Nanobody mutations against an Asgard Ssb-like protein

The target was the single-stranded DNA binding protein Ssb-like OB fold domain-containing protein from the Asgard group.

Target sequence: MPTNICDIQPNTNVDIKARVLMMQPPRTVRSKQGSPLQVAEAILGDSTGRIPLTLWQKQIYLVKVGNVVEITSAYASSFQGITRITLGRTGRLKVIEDPEFPTLHDLLQEIREEDDD

Starting nanobody, numbered sequentially rather than by an antibody scheme: QVQLVESGGGLVQAGGSLRLSCAASGSISDNYIMGWYRQAPGKERELVAAIFIGSGFTYYADSVKGRFTISRDNAKNTVYLQMNSLKPEDTAVYYCAAIDPLTFDRYWGQGTQVTVSS

Folding the sequences together gives this model.
């Protein structure tokens, strides 16, 4: 069963289902051997929260903003006080169709607390 | 802290066009989403269009697809909403929002009135 994003703990492997809400443009960094690597950060969301996902090399091109993804065995860690995930060696990411998952509209439309005032 | 100022609202006949502007003070992070929302009398505020600053990806509500276009000018720190083929049901106060994609906290402008007459 997928973990709700709000419940993800650092230093664990997690399975999640989420919508890709944002993708930063890829940038080039260098490996320890000096080879160029492409990296990009995405923001994933569900009805409970948001989480950054780091994507490397060809992983970057697996997803686009608006896709629903199933991710299995992603590794969660803490960096600068923020919980983040990466696929690592064990993680897999699959774009799926899930008509019952919250849409991009639903996630962007949610205006909480402002109407309670 | 981001401050937003909308302009370009007004009264227009059905079928006409308006262009709304949202000028942001200070820098907008490349991570942010800029959105236009509207609120008609007696209705909840609703999302109209959004642009993802980093990627340039755009989103439109079904009610405005094909008629409205969101765009930006990074040099001027400004987002635009071009509204064409306006209908009386587009009448609302239009609000610009800057949206943090991680928290979905929003920073709102004061709004600009758009009135479309028959």
């Amino acid at each position: 069963m997928p973990t709700n994003i709000c419940d993800i703990q650092p230093n664990t492997n997690v399975d999640i289902k989420a919508r890709v809400l944002m993708m930063q443009p890829p940038r080039t960094v260098r490996s320890k051997q000096g080879s160029p690597l492409q990296v990009a950060e995405a923001i994933l969301g569900d009805s409970t929260g948001r989480i950054p996902l780091t994507l490397w090399q060809k992983q970057i091109y697996l997803v686009k903003v608006g896709n629903v993804v199933e991710i299995t065995s992603a590794y969660a860690s803490s960096f600068q006080g923020i919980t983040r995930i990466t696929l690592g060696r064990t993680g897999r990411l699959k774009v799926i169709e899930d008509p019952e998952f919250p849409t991009l509209h639903d996630l962007l439309q949610e205006i909480r607390e402002e109407d309670d005032d | 802290q981001v401050q937003l100022v909308e302009s370009g609202g007004g009264l227009v006949q059905a079928g006409g066009s308006l262009r709304l502007s949202c000028a942001a003070s200070g820098s907008i992070s490349d991570n942010y989403i800029m959105g236009w929302y509207r609120q008609a009398p007696g209705k909840e505020r609703e999302l109209v269009a959004a642009i993802f600053i980093g990627s340039g990806f755009t989103y439109y509500a079904d009610s405005v697809k094909g008629r409205f276009t969101i765009s930006r000018d990074n040099a001027k720190n400004t987002v635009y909403l071009q509204m064409n083929s306006l209908k009386p049901e587009d009448t609302a106060v239009y609000y610009c929002a800057a949206i943090d994609p991680l928290t979905f906290d929003r920073y709102w402008g004061q709004g600009t009135q758009v009135t479309v007459s028959s």

All structures here were modeled, so read every binding effect as a prediction rather than a measurement.

The first step made F57→Y and R106→N in the nanobody. By the model's reckoning, this variant was a weaker binder than the starting design. Binder F57 had rested on target V65 and L104, while binder R106 hydrogen-bonded to the target backbone at L108 and E110. Asparagine may have been too short for those bonds, but the variant could not be placed reliably, and either mutation could have been responsible.

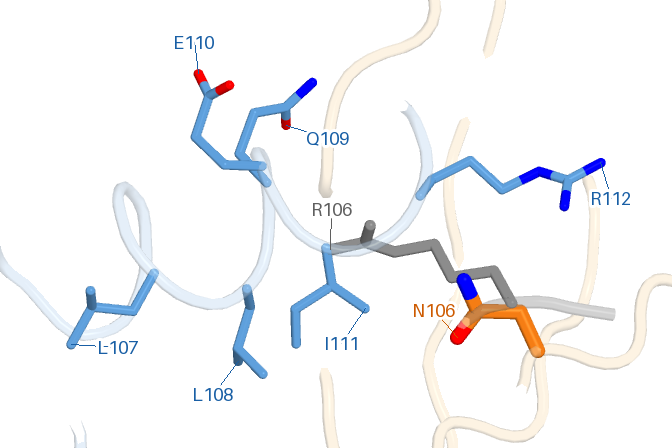
R106→N beside target L107 to R112, with the old side chain gray, the new one orange and target residues blue. Only one of the repeated predictions is pictured each time, with dashes for its possible hydrogen bonds; a bond that most other predictions lack is treated as absent in the text.

Once N31→D was in the sequence, predicted affinity was about unchanged, so the start remained the running best. This CDR1 asparagine had only grazed target M22 and Q24. Aspartate settled against M22, but binder F104 lost target L21, perhaps an even trade.

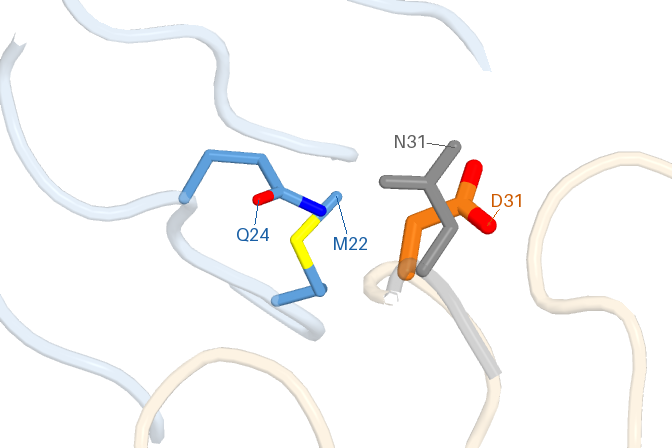
N31→D with target M22 and Q24.

The next step paired S55→V with L102→D, giving a worse predicted binder than the running best. Binder S55 had hardly reached target M23, whereas L102 in CDR3 lay against target I43, R50 and P52. No dependable binding mode emerged. Putting a charge on that largely nonpolar strand surface was a plausible cost, even with R50 nearby.

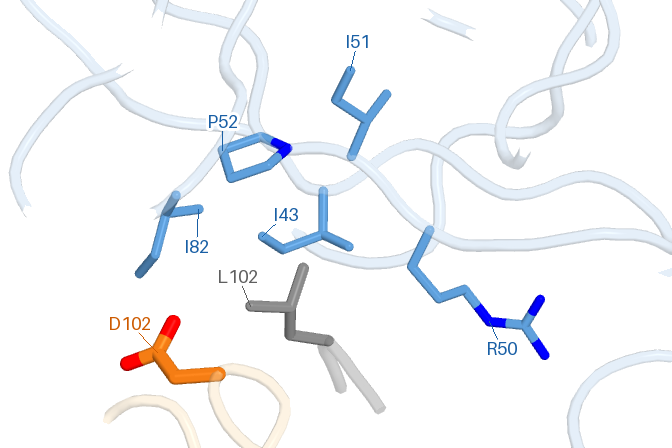
L102→D overlaid on the earlier pose, near target I43, R50, I51 and P52.

As for Y59→I with P101→E, modeled binding was essentially unaffected, and neither was kept. At binder position 59, isoleucine held on to target L104 and reached L108, but lost tyrosine's packing and hydrogen bond with target H105. Glutamate replaced a loosely engaged proline, touching target I43 and forming a salt bridge with R50. That gain may have offset the loss.

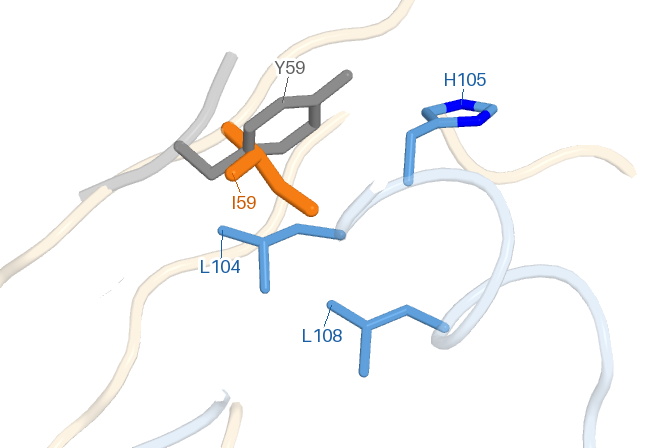
Y59→I with target L104, H105 and L108.

The model reckoned the variant carrying Y59→R and F104→Y a far weaker binder than the running best. Binder Y59 had leaned on target L104 and H105, and binder F104 on target L21, R50, L107 and L108. Both mutations added polarity beside leucines, a possible explanation, though the resulting complex was too uncertain to inspect.

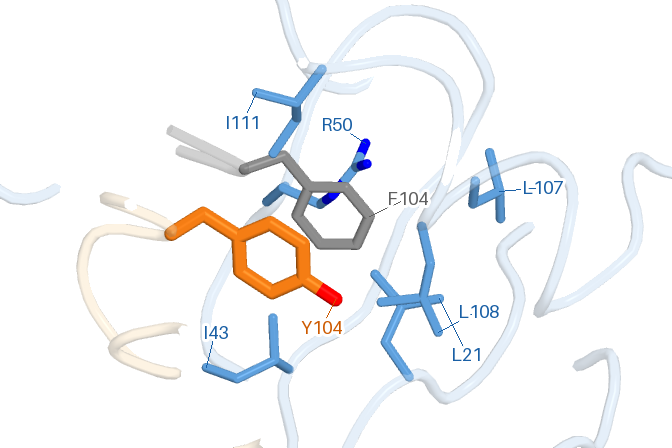
F104→Y among target L21, R50, L107 and L108.

With R106→E alone in the sequence, expected affinity was lower. The CDR3 arginine had hydrogen-bonded to the backbone of target L108 and E110, and without it the nanobody found no convincing placement. Glutamate cannot donate hydrogen bonds to backbone carbonyls, which suggested that this spot needed a donor.

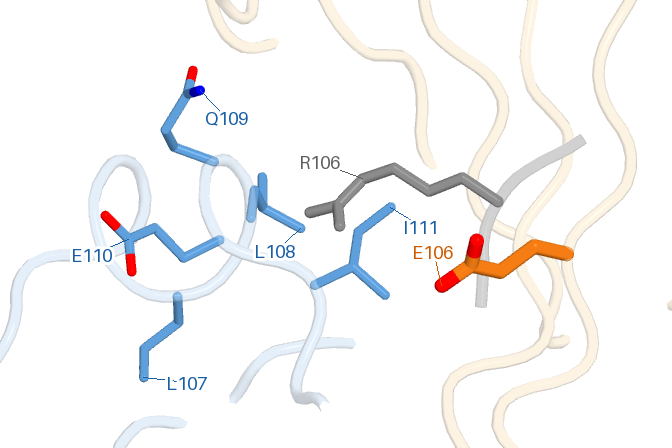
R106→E beside target L107 to I111.

Against this target, the L102→K and R106→Q variant was computed to be a far worse binder than the running best. The step disturbed both the leucine's seat on target I43, R50 and P52 and the arginine's backbone bonds, leaving no trustworthy pose. Lysine may have been repelled by target R50, although its effect could not be separated from glutamine's.

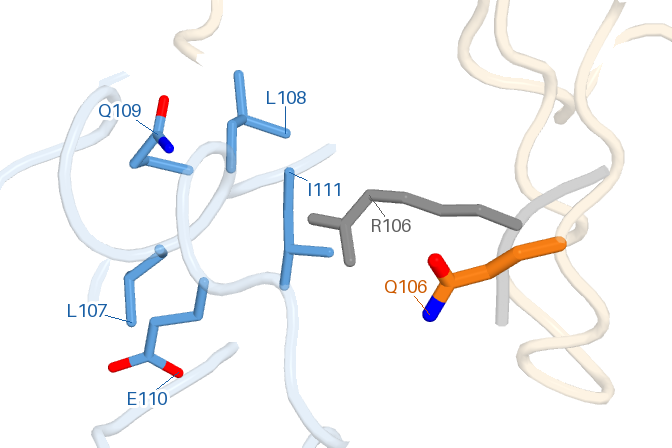
R106→Q superimposed on the earlier pose, with target L107 to I111.

In the case of A50→Y, predicted binding suffered. The small CDR2 alanine had just brushed target L108. A tyrosine ring probably needed more room than the site offered, but the model could not settle on a complex that would show it.

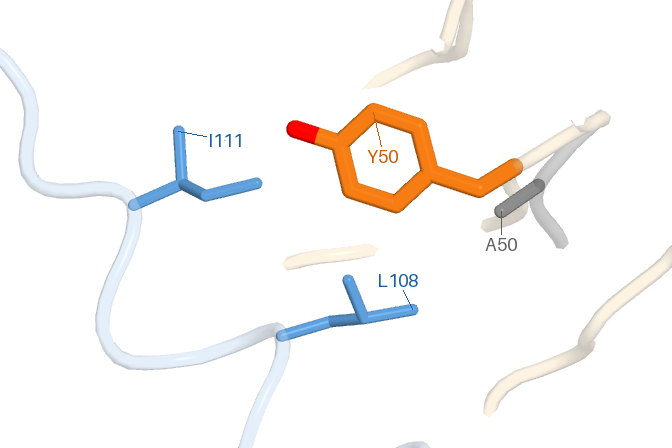
A50→Y with target L108 and I111.

By the model's estimate, the G54→V variant was about as good a binder as the running best, and it was not carried forward. Valine turned the CDR2 glycine's glancing approach to target P25 into real packing. Binder P101 also gained target M22, but binder Y59 lost its hydrogen bond to target H105, possibly canceling the benefit.

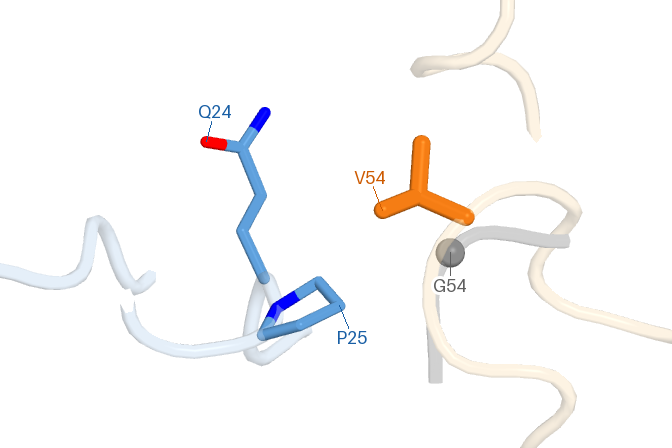
G54→V next to target Q24 and P25.

Once A50→S and F52→Y were in place, computed affinity was much lower. Binder A50 had sat at the fringe of target L108, and binder F52 against target L21, M22 and V65. Each mutation added a hydroxyl in greasy surroundings, where it may have lacked a partner. The new contacts could not be read with confidence.

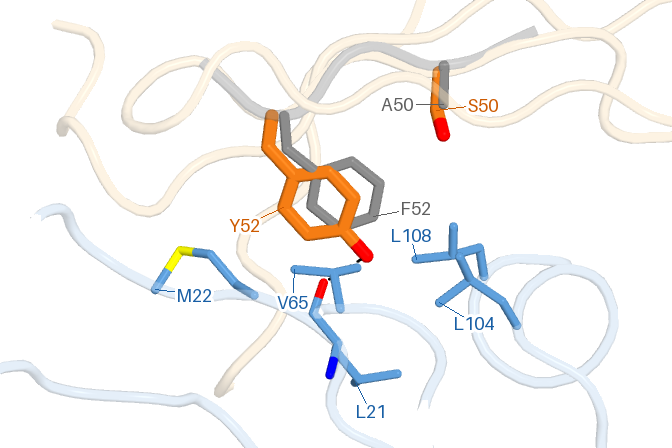
F52→Y and A50→S near target L21, M22, V65 and L108.

The step combining F52→Q with G54→R gave a better predicted binder and became the running best. Glutamine gave up the ring's contacts with target L21 and V65, kept M22 and hydrogen-bonded to the backbone of M23. Arginine lay along target Q24 and P25 and hydrogen-bonded to Q24. Its reach and polar tip seemed suited to a loop that glycine had scarcely touched, though either mutation could have driven the gain.

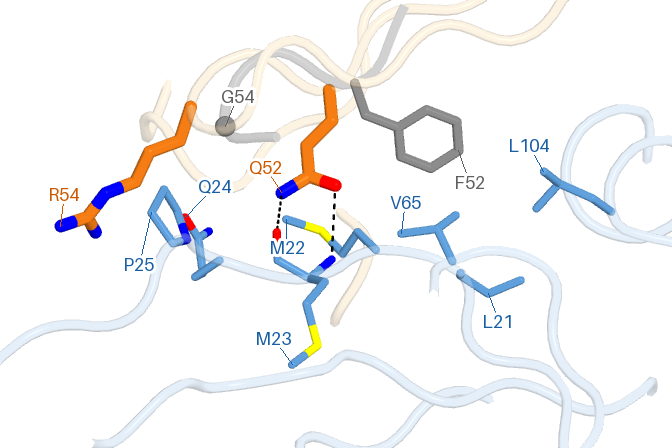
F52→Q and G54→R along target L21 to P25.

With I33→M and the reversal Q52→F, modeled binding improved again, making this the running best with R54 retained. In CDR1, methionine packed against target L108, which isoleucine had only skimmed, probably helped by its longer, flexible chain. Phenylalanine traded the bond to target M23 for renewed contact with L21. Elsewhere, binder L102 gained target I51 and binder F57 lost target L104. The credit belonged to the pair.

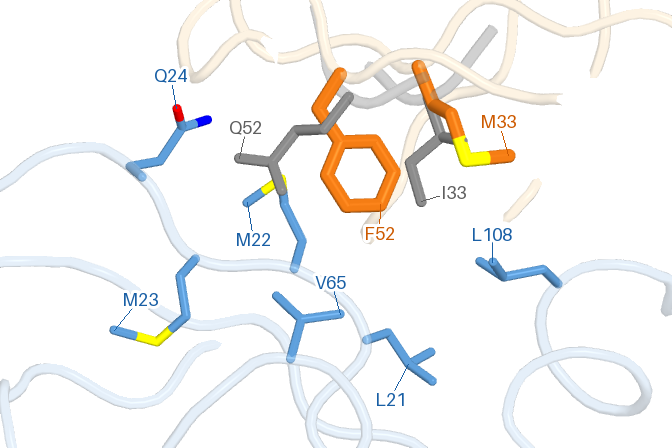
Q52→F and I33→M with target L21, M22, M23 and L108.

The model judged the Y59→T and P101→M variant a weaker binder than the running best. Threonine lost tyrosine's hydrogen bond to target H105 and barely reached target L104 and L108. Methionine extended proline's contact with target M22 to L21, L108 and I111, and the nanobody shifted, with its D30 and N31 bonding to target Q24. These additions apparently did not make up for what was disturbed.

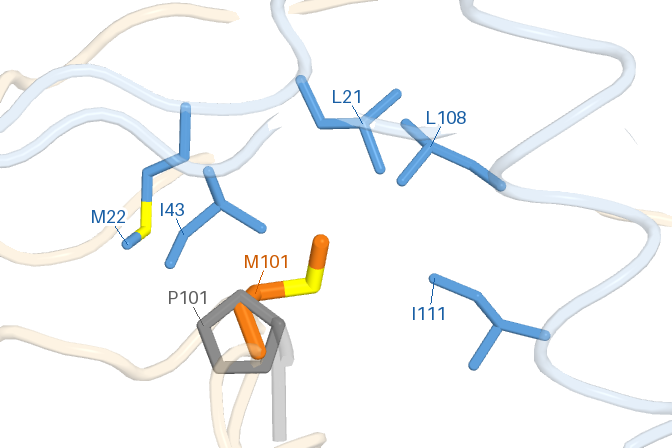
P101→M among target L21, M22, L108 and I111.

After F104→I and R106→L went in, expected affinity was far lower. Binder F104 had nestled among target L21, R50, L107 and L108, while binder R106 made its backbone bonds and touched target I111. No credible arrangement was found. Leucine's side chain could not supply those bonds, but losing the ring may also have mattered.

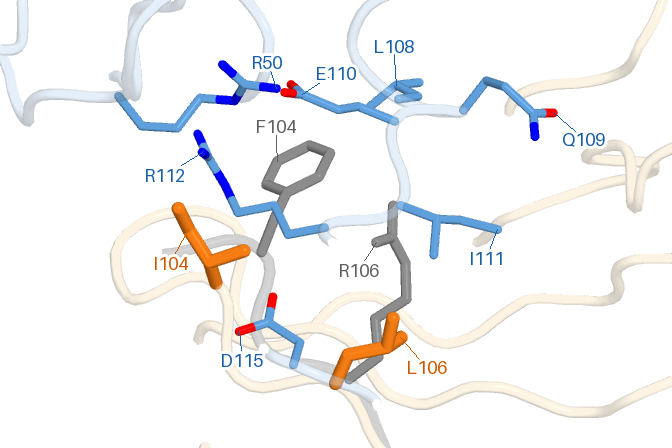
F104→I and R106→L laid over the earlier pose, with target R50 and L108 to R112.

Toward the target, the P101→F variant was a worse predicted binder than the running best. The ring kept proline's contact with target M22 and added I43, L108 and I111. However, binder L102 lost target I43 and I51, and binder R54 came close to the like-charged target R27. The bulky residue seemed to gain its contacts at its neighbor's expense.

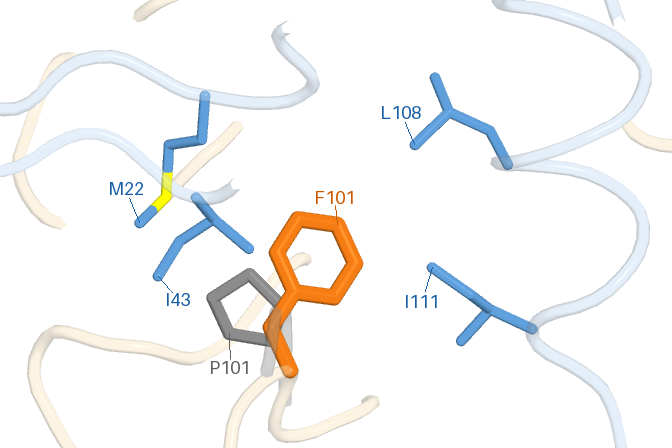
P101→F with target M22, I43, L108 and I111.

When it came to M33→L with Y59→V, computed binding suffered badly. Leucine made only faint contact with target L108, where methionine had packed. Valine still touched target L104 and L108 but lost H105 and its hydrogen bond, and binder R54 stopped packing against target Q24. Shortening both side chains probably loosened the hold on the target helix.

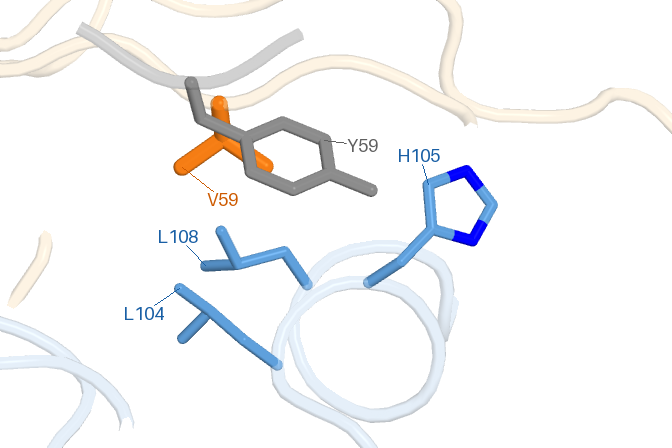
Y59→V beside target L104, H105 and L108.

By the model's reckoning, the I99→H variant was a stronger binder, and it became the running best. The CDR3 isoleucine had made no consistent target contact, and histidine merely brushed target L108, so direct contact did not explain the gain. Binder F104 picked up target E110 and R112, while framework Y37 and R45 lost hydrogen bonds to target L108 and Q109. Histidine may have acted by reshaping CDR3.

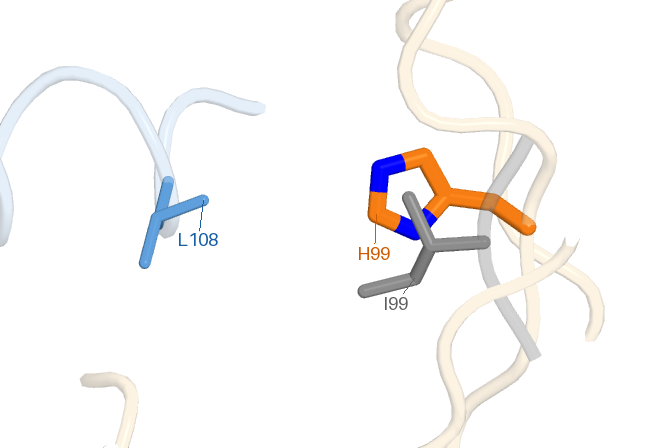
I99→H near target L108.

Once F104→L and D105→K were introduced, predicted affinity stayed about level, and the running best stood. Leucine retained target E110 and R112 but let go of G49 and R50, suggesting that the ring was dispensable in this background. Binder position 105 hardly met target R112 with either charge, which may be why the reversal was tolerated.

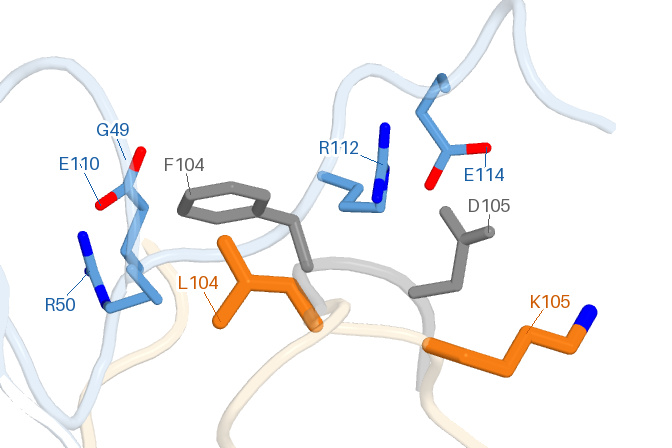
F104→L and D105→K with target G49, R50, E110 and R112.

The step pairing H99→I with P101→D produced a far worse modeled binder than the running best. Binder H99 had grazed target L108 and binder P101 had rested on target M22, but the variant had no reliable pose. Since the otherwise identical design with I99 and P101 had docked, aspartate probably added to the cost of undoing histidine, perhaps by holding a charge close to nonpolar surface on a short side chain.

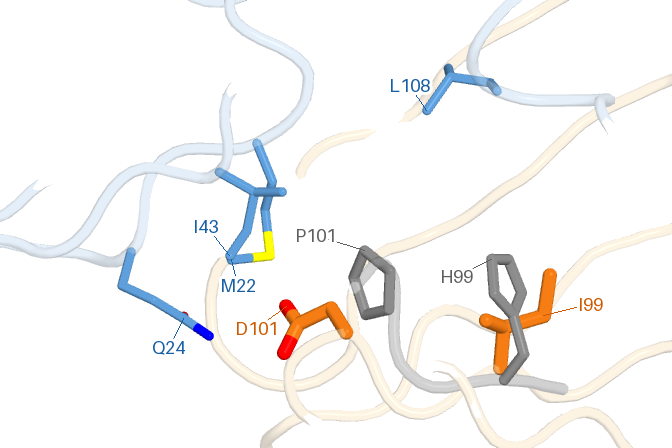
P101→D and H99→I overlaid on the earlier pose, near target M22, I43 and L108.

The overall best design carried I33→M, G54→R and I99→H, and was predicted to bind far better than the start, with a confidently modeled interface.

Its sequence was: QVQLVESGGGLVQAGGSLRLSCAASGSISDNYMMGWYRQAPGKERELVAAIFIRSGFTYYADSVKGRFTISRDNAKNTVYLQMNSLKPEDTAVYYCAAHDPLTFDRYWGQGTQVTVSS

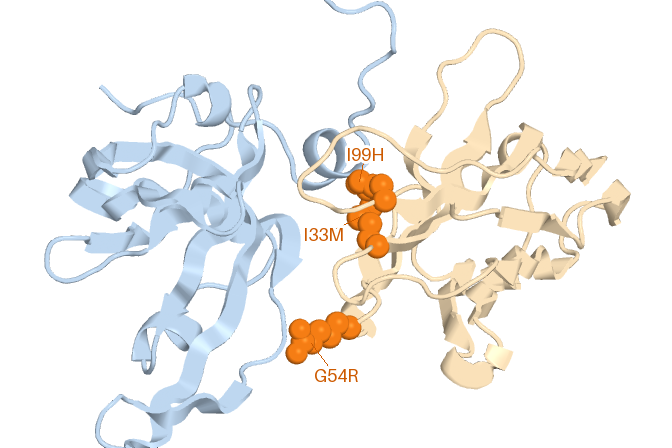
The final complex, with the target pale blue, the binder pale orange and side chains that differ from the start as orange spheres.

The predictions favored a binder that covered the target helix around L108 with nonpolar side chains, supplied by binder M33, L47, F52 and Y59, with the tyrosine also hydrogen-bonding to target H105. On the target's strands, they favored binder F52 against L21 and M22, although glutamine was workable alongside R54, and binder L102 against I43, R50, I51 and P52. Binder position 104 suited phenylalanine or, in the one pairing tried, leucine, while framework Y37 and W108 covered target I111.

At the target's loops, the predictions favored long hydrogen-bond donors. Binder R106 bonded to the backbone of target L108 and E110, and every variant replacing it fared worse. Binder R54 lay along target Q24 and P25, though only its packing persisted in the final model. Histidine was preferred to isoleucine at binder position 99, apparently indirectly.

The changes to avoid in the binder, on these predictions, were bulky rings at 50 or 101 and loss of R106. Paired mutations also argued, less directly, against charge at 102, aspartate at 101, hydroxyls added at both 50 and 52, and replacing Y59 without a compensating contact.